The target is the PTS EIIA type-2 domain-containing protein from Listeria grayi.

Target sequence: MENKKWLKAYFNQPLQTKKEMYEFIANYGENDQLSHENINRALRERELASNLQIAPHVVLPHFESLALTESSVLIIHLQEEISCWDQTAADIKLVIAILLKTNESLEIKKRNRVIYQKLSR

Starting minibinder sequence: SRREILQNLLRRLVEMNYDRIEDFAKEQVKEKAKKKGTDDPNAAVEVEIDDDGNEPFVNFFETLLNIVLLKSSPDPDEEIEELEELLEEE

Predicted complex (target, then binder):
Amino acid sequence: MENKKWLKAYFNQPLQTKKEMYEFIANYGENDQLSHENINRALRERELASNLQIAPHVVLPHFESLALTESSVLIIHLQEEISCWDQTAADIKLVIAILLKTNESLEIKKRNRVIYQKLSR
Amino acid sequence: SRREILQNLLRRLVEMNYDRIEDFAKEQVKEKAKKKGTDDPNAAVEVEIDDDGNEPFVNFFETLLNIVLLKSSPDPDEEIEELEELLEEE
């Protein structure tokens, strides 16, 4: 991650459906090596593996790709709740999207132990 | 299972910090509206977050990222147990 720019926040976003949200994430992550459609597919494949809703009002979509330019965490706070995200999740107000560039995930894993110790107090 | 433990850690971490995220979002919307001189309280806002003055907020998202990495890792349970114990002390 470059100079603490890995964390982006988007507040009062007027996104109203899961489809719109995935388009937003794909627009952020796409590049010459990673198409909009490939990102949408990666996000849908990930949601099949596990439930995206991690807390009341919160979903955490994520994917990993070698083709990402950099890793990012997107904090997407909505203007209005998405009442029906899908059959498994409702009333979503906050989306935390995690885009992991392969190999940077290994570097972040090495840093875990330092952050882990600091969170202890 | 490992995935269930990590899923519980994610849930607890987000629940502990949801109000902080809400408060930060409201504050940033107000600040951006004031700088623009607009009276649109519903304007969409993009914010860059750095370490200065926001360390607990940044640390929260770094911890989320680490937990997601552990969910994807084939590797050992010891780090999961240590992380779980640290979060329970909070």

All structures here come from modelling, and every effect on binding is a prediction drawn from those modelled interfaces rather than a measurement.

## Step 1: Glu48Asp and Phe61Ala

In the binder's strand, Glu48 forms a salt bridge with target Lys8; in its second helix, Phe61 lies against target Trp6, Leu7, Val73, Ile75 and Ile96. Replacing both increases predicted affinity, and this design becomes the baseline. Asp48 keeps the bridge, which binder Glu46 joins. Ala61 still reaches target Trp6, Leu7 and Val73, while binder Phe60 meets target Ile96. A smaller residue may let the helix settle more closely, though neither replacement is tested alone.

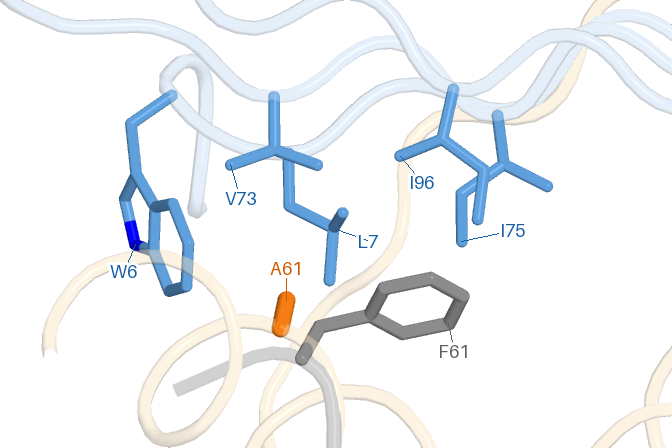
Phe61Ala beside target Trp6, Leu7, Val73, Ile75 and Ile96, with the old side chain gray, the new one orange and the target's residues blue. In every panel, a dashed line is a polar contact in that particular model; the text goes by what most predictions agree on, which may be fewer bonds.

## Step 2: Leu10Tyr and Phe57Asn

Leu10, in the first helix, grazes target Ile54 and Leu60, and Phe57, in the second, grazes target Leu7 and Ile75. Predicted affinity decreases sharply, so the baseline stands. Neither new residue holds a lasting contact. Such light contacts hardly explain the loss; both sites may also support the binder's own fold.

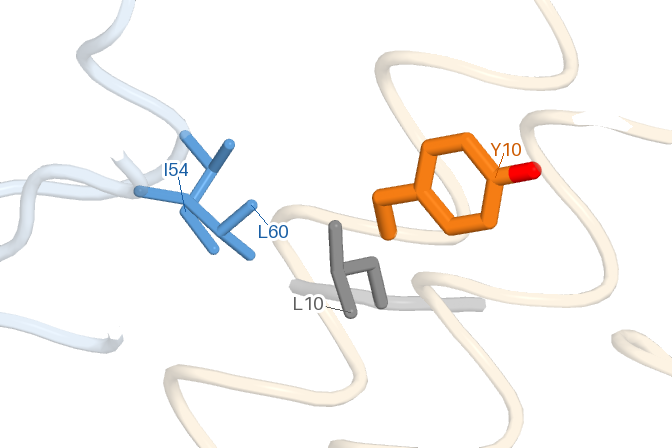
Leu10Tyr with target Ile54 and Leu60.

## Step 3: Leu10Ile and Asp51Trp

Leu10, at the edge of target Ile54 and Leu60, now changes along with Asp51, a loop residue with no stable partner. Predicted affinity is essentially unchanged, and neither replacement is kept. Ile10 rests on target Ile54 and Trp51 on target Lys4. Isoleucine probably preserves what leucine offers, and the added loop contact brings no evident benefit.

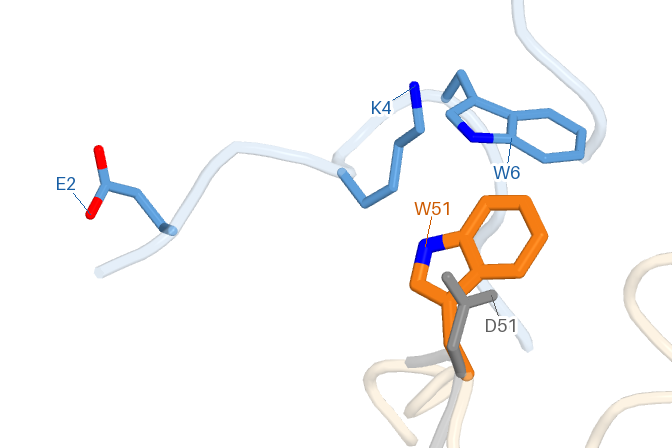
Asp51Trp near target Glu2, Lys4 and Trp6.

## Step 4: Glu22Lys and Glu79Asp

Glu22, in the first helix, hydrogen-bonds to target His77, and Glu79, in the third, pairs with target Arg113. The replacements leave predicted affinity about level, and the baseline remains. Both bonds give way to glancing contact, suggesting that they contribute little or that new packing elsewhere compensates.

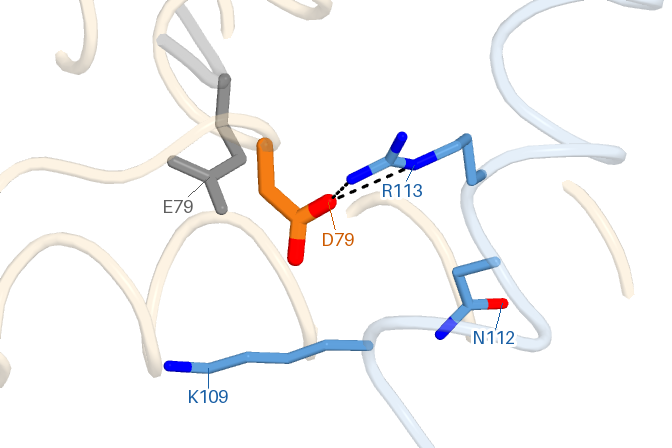
Glu79Asp with target Lys109, Asn112 and Arg113.

## Step 5: Val14Glu and Tyr18Asp

These first-helix residues cover a hydrophobic patch, Val14 touching target Ile54 and Val58, and Tyr18 touching target Val58 and Leu94. Predicted affinity decreases greatly, and the variant is dropped. The model cannot place it reliably on the target, plausibly because carboxylates would shed water against this patch without finding a compensating charge.

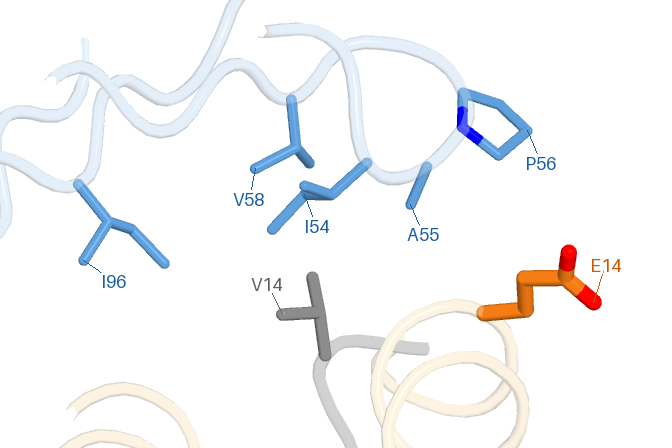
Val14Glu, overlaid on the earlier design's pose, with target Ile54, Ala55, Pro56, Val58 and Ile96.

## Step 6: Ala43Met and Asn66Ser

Ala43, in the loop before the strand, brushes target Phe11 and Asn12, while Asn66, in the second helix, contacts target Asn112. Predicted affinity holds steady, as does the baseline. Met43 bonds to target Asn12 through its backbone, which needs no particular side chain. Ser66 hydrogen-bonds to target Asn112, apparently an even exchange of small polar residues.

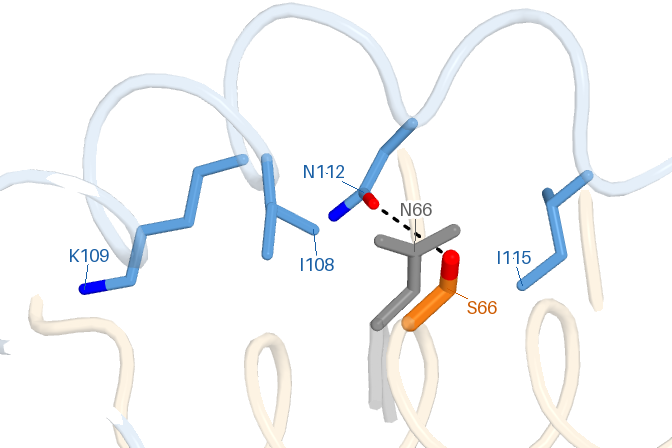
Asn66Ser among target Ile108, Lys109, Asn112 and Ile115.

## Step 7: Val47Met, Leu69Lys and Ser72Arg

Val47, in the strand, pairs backbones with target Ala9 and touches target Phe11. In the second helix, Leu69 meets target Leu100, Ser105 and Lys109, and Ser72 just reaches target Glu64. Together the replacements increase predicted affinity and form the new baseline.

Met47 preserves valine's contacts. Lys69 lies along target Leu100 and Leu106, forms a salt bridge with target Glu104 and hydrogen-bonds to the target's Ser105 backbone. Arg72 bridges to target Glu64, despite the like charge of target Arg46 nearby. Charge complementarity is a likely reason, although the individual contributions are unresolved.

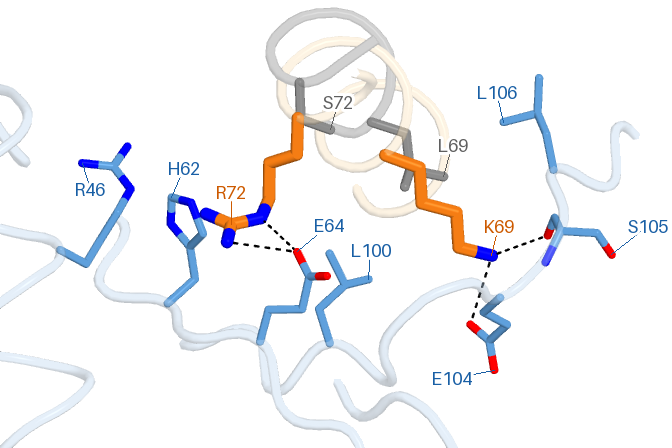
Leu69Lys and Ser72Arg with target Arg46, His62, Glu64, Leu100 and Glu104 through Leu106.

## Step 8: Tyr18Gln and Leu64Phe

Tyr18, in the first helix, spans target His57, Val58 and Leu94; Leu64, in the second, contacts target Leu60 and Ile98. With this pair predicted affinity decreases, and the baseline is retained. Gln18 keeps target Val58 and bonds to the target's Pro56 backbone but leaves the other partners. Phe64 adds target Ile96. Losing the aromatic ring at 18 may be the cost, though crowding at 64 is also possible.

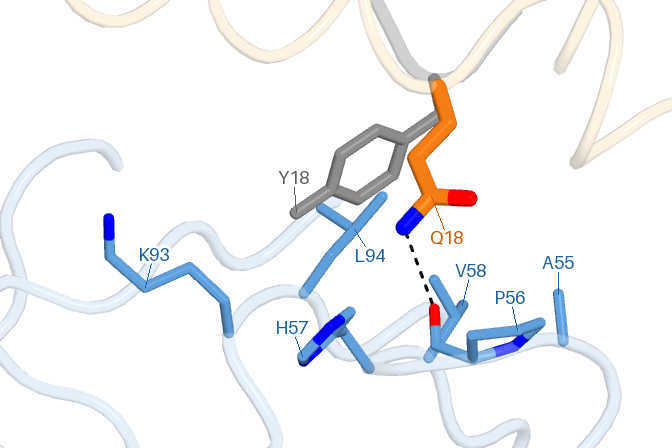
Tyr18Gln with target Ala55 through Val58, Lys93 and Leu94.

## Step 9: Ile67Pro and Glu90Ala

Ile67, in the second helix, skims target Leu119, and the terminal Glu90 has no regular contact. A large decrease in predicted affinity follows, and both replacements are discarded. Neither new residue engages the target, and the binder shifts position. Proline lacks the amide hydrogen that a helix needs, so it probably distorts this one.

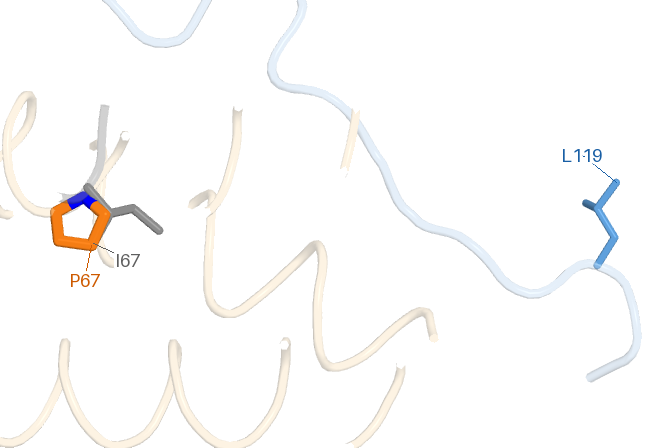
Ile67Pro near target Leu119.

## Step 10: Ile49Val and Asn59Lys

Ile49, just beyond the strand, touches target Leu7 and Ala9 and pairs with that leucine's backbone. Asn59, in the second helix, meets target Arg111 and Ile115. Predicted affinity decreases, leaving the baseline in place. Val49 keeps the packing but loses the backbone bond, and Lys59 loses its partners. A frayed strand pairing or repulsion from target Arg111 could be responsible.

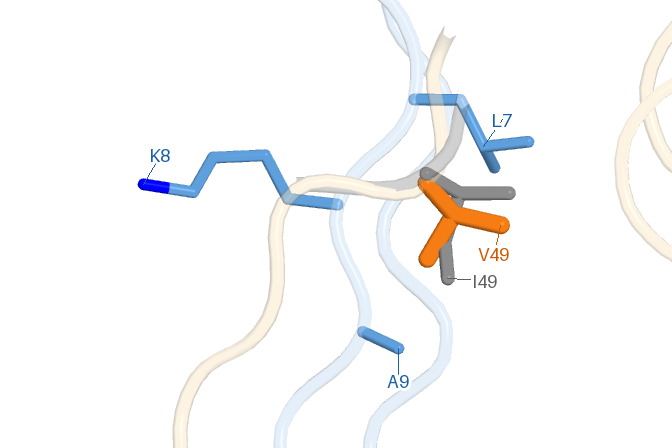
Ile49Val alongside target Leu7, Lys8 and Ala9.

## Step 11: Leu9Ala and Leu64Glu

Leu9, in the first helix, rests on target Leu119, and Leu64, in the second, on target Leu60 and Ile98. Here predicted affinity decreases steeply, and the variant is set aside. The pose changes, Ala9 loses contact and Glu64 of the binder scarcely reaches leucine's former partners. A charge facing hydrophobic side chains is the likelier cause.

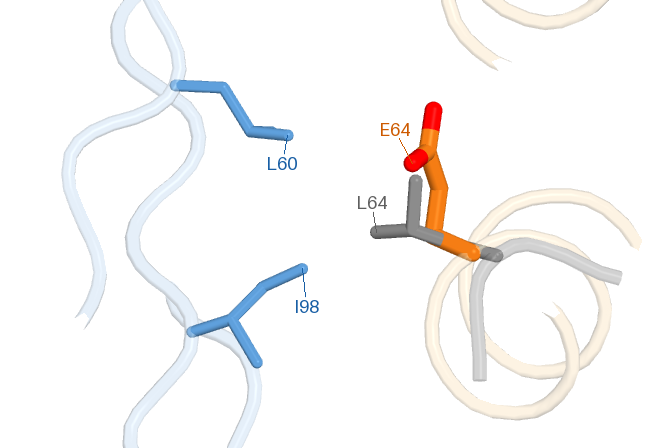
Leu64Glu with target Leu60 and Ile98, the old binder overlaid on the new pose.

## Step 12: Met16Tyr, Glu22Arg and Glu62Ile

In the first helix, Met16 touches target Leu119, and Glu22 bonds to target His77 and Lys93. Glu62, in the second, touches target Trp6 and bonds to target Lys109, Arg111 and Asn112. Predicted affinity hardly moves, and nothing is carried forward. Tyr16 and Arg22 make only faint contact, while Ile62 lies against target Trp6 and Lys109. The lost salt bridges appear dispensable, perhaps because water competes for them.

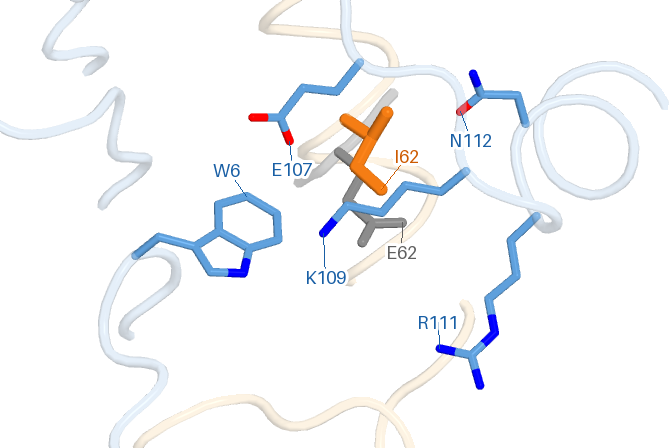
Glu62Ile with target Trp6, Glu107, Lys109, Arg111 and Asn112.

## Step 13: Asp48Trp and Lys69Pro

Asp48, in the strand, touches target Lys5 and pairs with target Lys8; Lys69, in the second helix, engages target Leu100 and Glu104 through Leu106. The result is a large decrease in predicted affinity, and the baseline stays. No dependable binding position emerges. Both replacements remove salt bridges, and proline probably disturbs the helix as well.

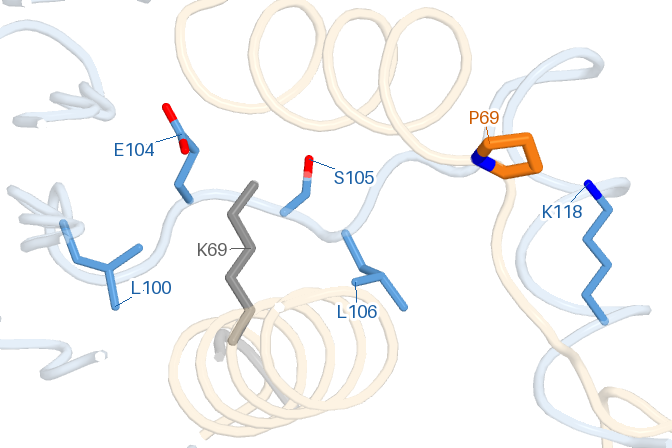
Lys69Pro, overlaid on the earlier design's pose, with target Leu100, Glu104 through Leu106 and Lys118.

## Step 14: Ala61Leu, Glu62Trp and Thr63Tyr

Along the second helix, Ala61 contacts target Trp6, Leu7 and Val73, Glu62 meets target Trp6, Lys109, Arg111 and Asn112, and Thr63 touches target Ile115 and Tyr116. Predicted affinity decreases substantially, and none of the replacements is adopted. The binder moves, with Leu61 and Trp62 only brushing the target and Tyr63 out of steady contact. Their combined bulk probably keeps the helix from seating.

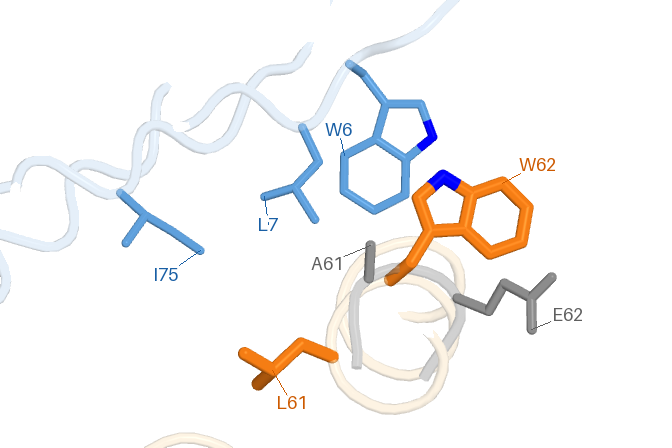
Glu62Trp and Ala61Leu with target Trp6, Leu7 and Ile75, the old binder overlaid on the new pose.

## Step 15: Val29Pro, Glu62Ala and Leu87Met

Val29, in the first helix, touches target Asn12, and Leu87, in the third, grazes target Arg113 and Tyr116. Glu62 has the partners just described. The variant shows decreased predicted affinity and is not kept. Pro29 and Met87 lose contact, Ala62 retains little, and binder Val45 switches its backbone pairing from target Phe11 to Ala9. Since position 62 can lose its charge (step 12), disruption by proline is the likelier explanation.

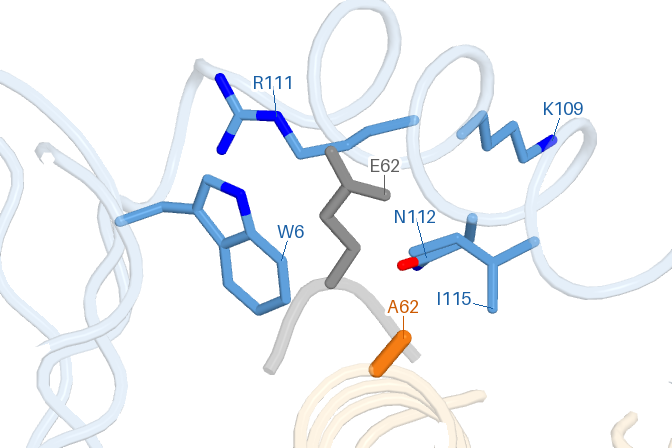
Glu62Ala with target Trp6, Lys109, Arg111, Asn112 and Ile115.

## Step 16: Leu65Ile and Glu79Gln

Leu65, in the second helix, contacts target Trp6, Ser71 and Val73, while Glu79, in the third, now only skims target Leu106. Predicted affinity stays much the same, and the baseline continues. Ile65 preserves the hydrophobic contacts with target Trp6 and Val73, and Gln79, without a steady partner, seems to forfeit little.

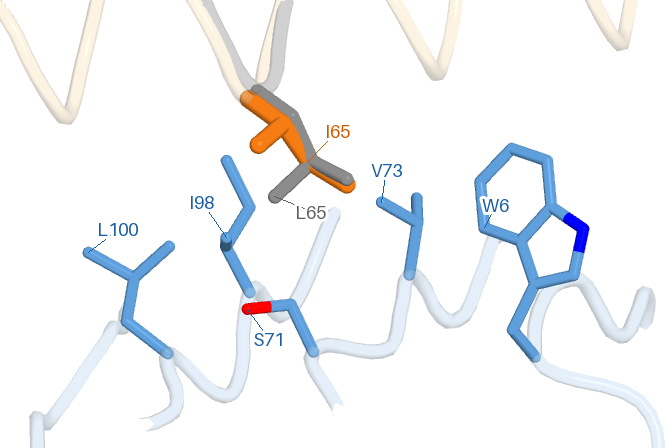
Leu65Ile among target Trp6, Ser71, Val73, Ile98 and Leu100.

## Step 17: Leu13Pro and Lys69Leu

Leu13, in the first helix, touches target Leu119, and Lys69, which bonds to target Glu104 and Ser105, reverts to its starting identity. Predicted affinity decreases, so the baseline is unaltered. Pro13 loses contact; Leu69 keeps target Leu100 and Leu106 but cannot make lysine's polar bonds. This fits a useful role for lysine, although the helical proline could also explain the result.

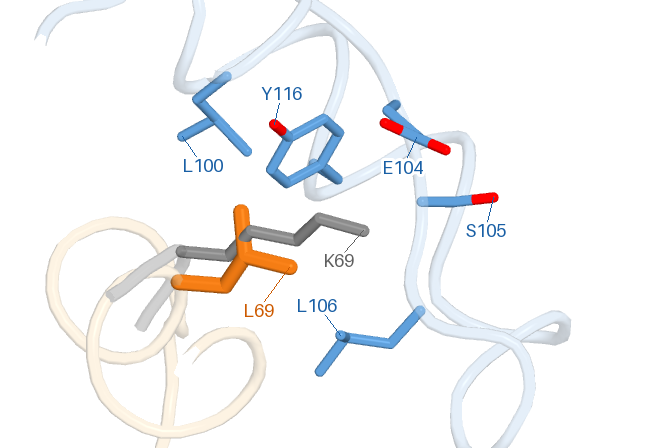
Lys69Leu with target Leu100, Glu104 through Leu106 and Tyr116.

## Step 18: Gln7Arg and Ala44Gln

Gln7, in the first helix, lightly touches target Ile54, and Ala44, just before the strand, skirts target Phe11 through Gln13. Predicted affinity increases, making this variant the baseline. Arg7 lies on target Ile54 and hydrogen-bonds to the backbones of target Asn51 and Gln53, while Gln44 reaches target Pro14. The longer side chains may extend the interface enough to outweigh lost contacts with target Leu60 and Leu119.

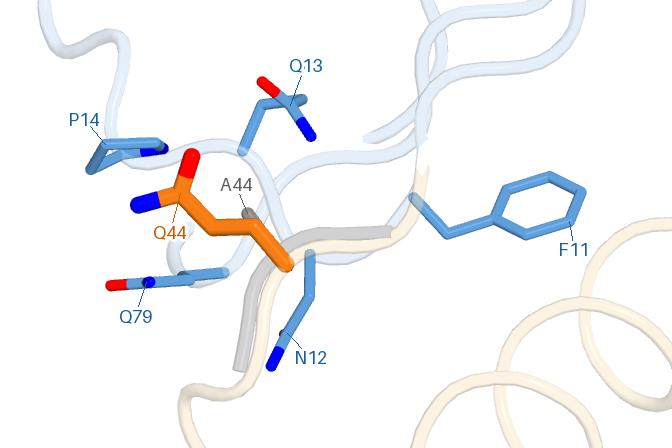
Ala44Gln with target Phe11 through Pro14 and Gln79.

## Step 19: Glu62Ala and Ser73Met

Glu62 now contacts only target Trp6, and Ser73, in the loop after the second helix, grazes target Leu106. There is no appreciable change in predicted affinity, and the baseline holds. Ala62 keeps a faint contact and Met73 settles on target Leu106. These small changes may offset each other, or neither may matter much.

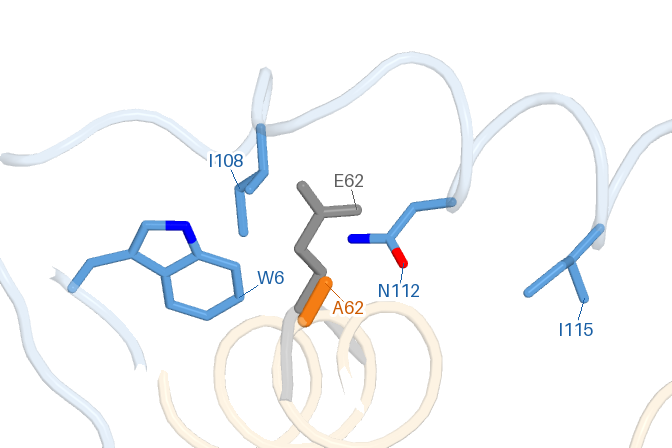
Glu62Ala near target Trp6, Ile108, Asn112 and Ile115.

## The resulting design

The best design is that of step 18, carrying Gln7Arg, Ala44Gln, Val47Met, Glu48Asp, Phe61Ala, Leu69Lys and Ser72Arg. Its predicted affinity is greatly increased over the start, and its interface is modelled with confidence.

Final sequence: SRREILRNLLRRLVEMNYDRIEDFAKEQVKEKAKKKGTDDPNAQVEMDIDDDGNEPFVNFAETLLNIVKLKRSPDPDEEIEELEELLEEE

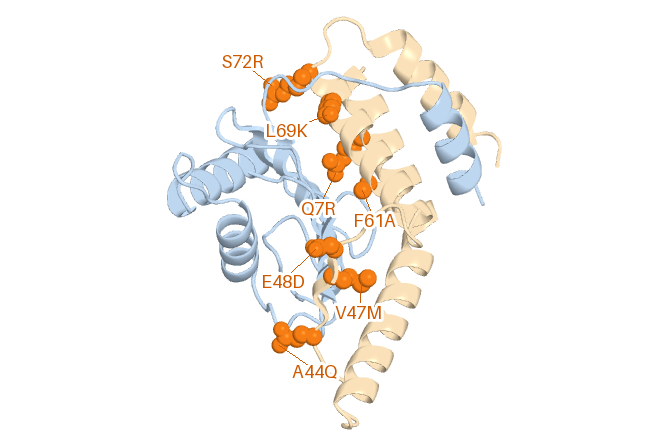
The final complex, with the target pale blue, the binder pale orange and side chains that differ from the start as orange spheres.

The predictions favor a binder whose residues 45 to 49 pair backbones with target Leu7 through Phe11, with acidic residues at 46 and 48 facing target Lys8. They favor hydrophobic Val14 and aromatic Tyr18 over target Ile54, Val58 and Leu94. On the second helix, they favor a small residue at 61 and leucine or isoleucine at 65 against target Trp6 and Val73, with leucine at 64. Long basic side chains suit the margins: Arg7 at the target's Asn51 and Gln53 backbone, Lys69 at target Glu104 and Arg72 at target Glu64. Binder positions 22, 62 and 79 appear more permissive.

Because the replacements come in groups, these preferences remain inferences. The predictions weigh against prolines within helices, acidic residues on the hydrophobic faces, and combined bulk at binder positions 61 to 63.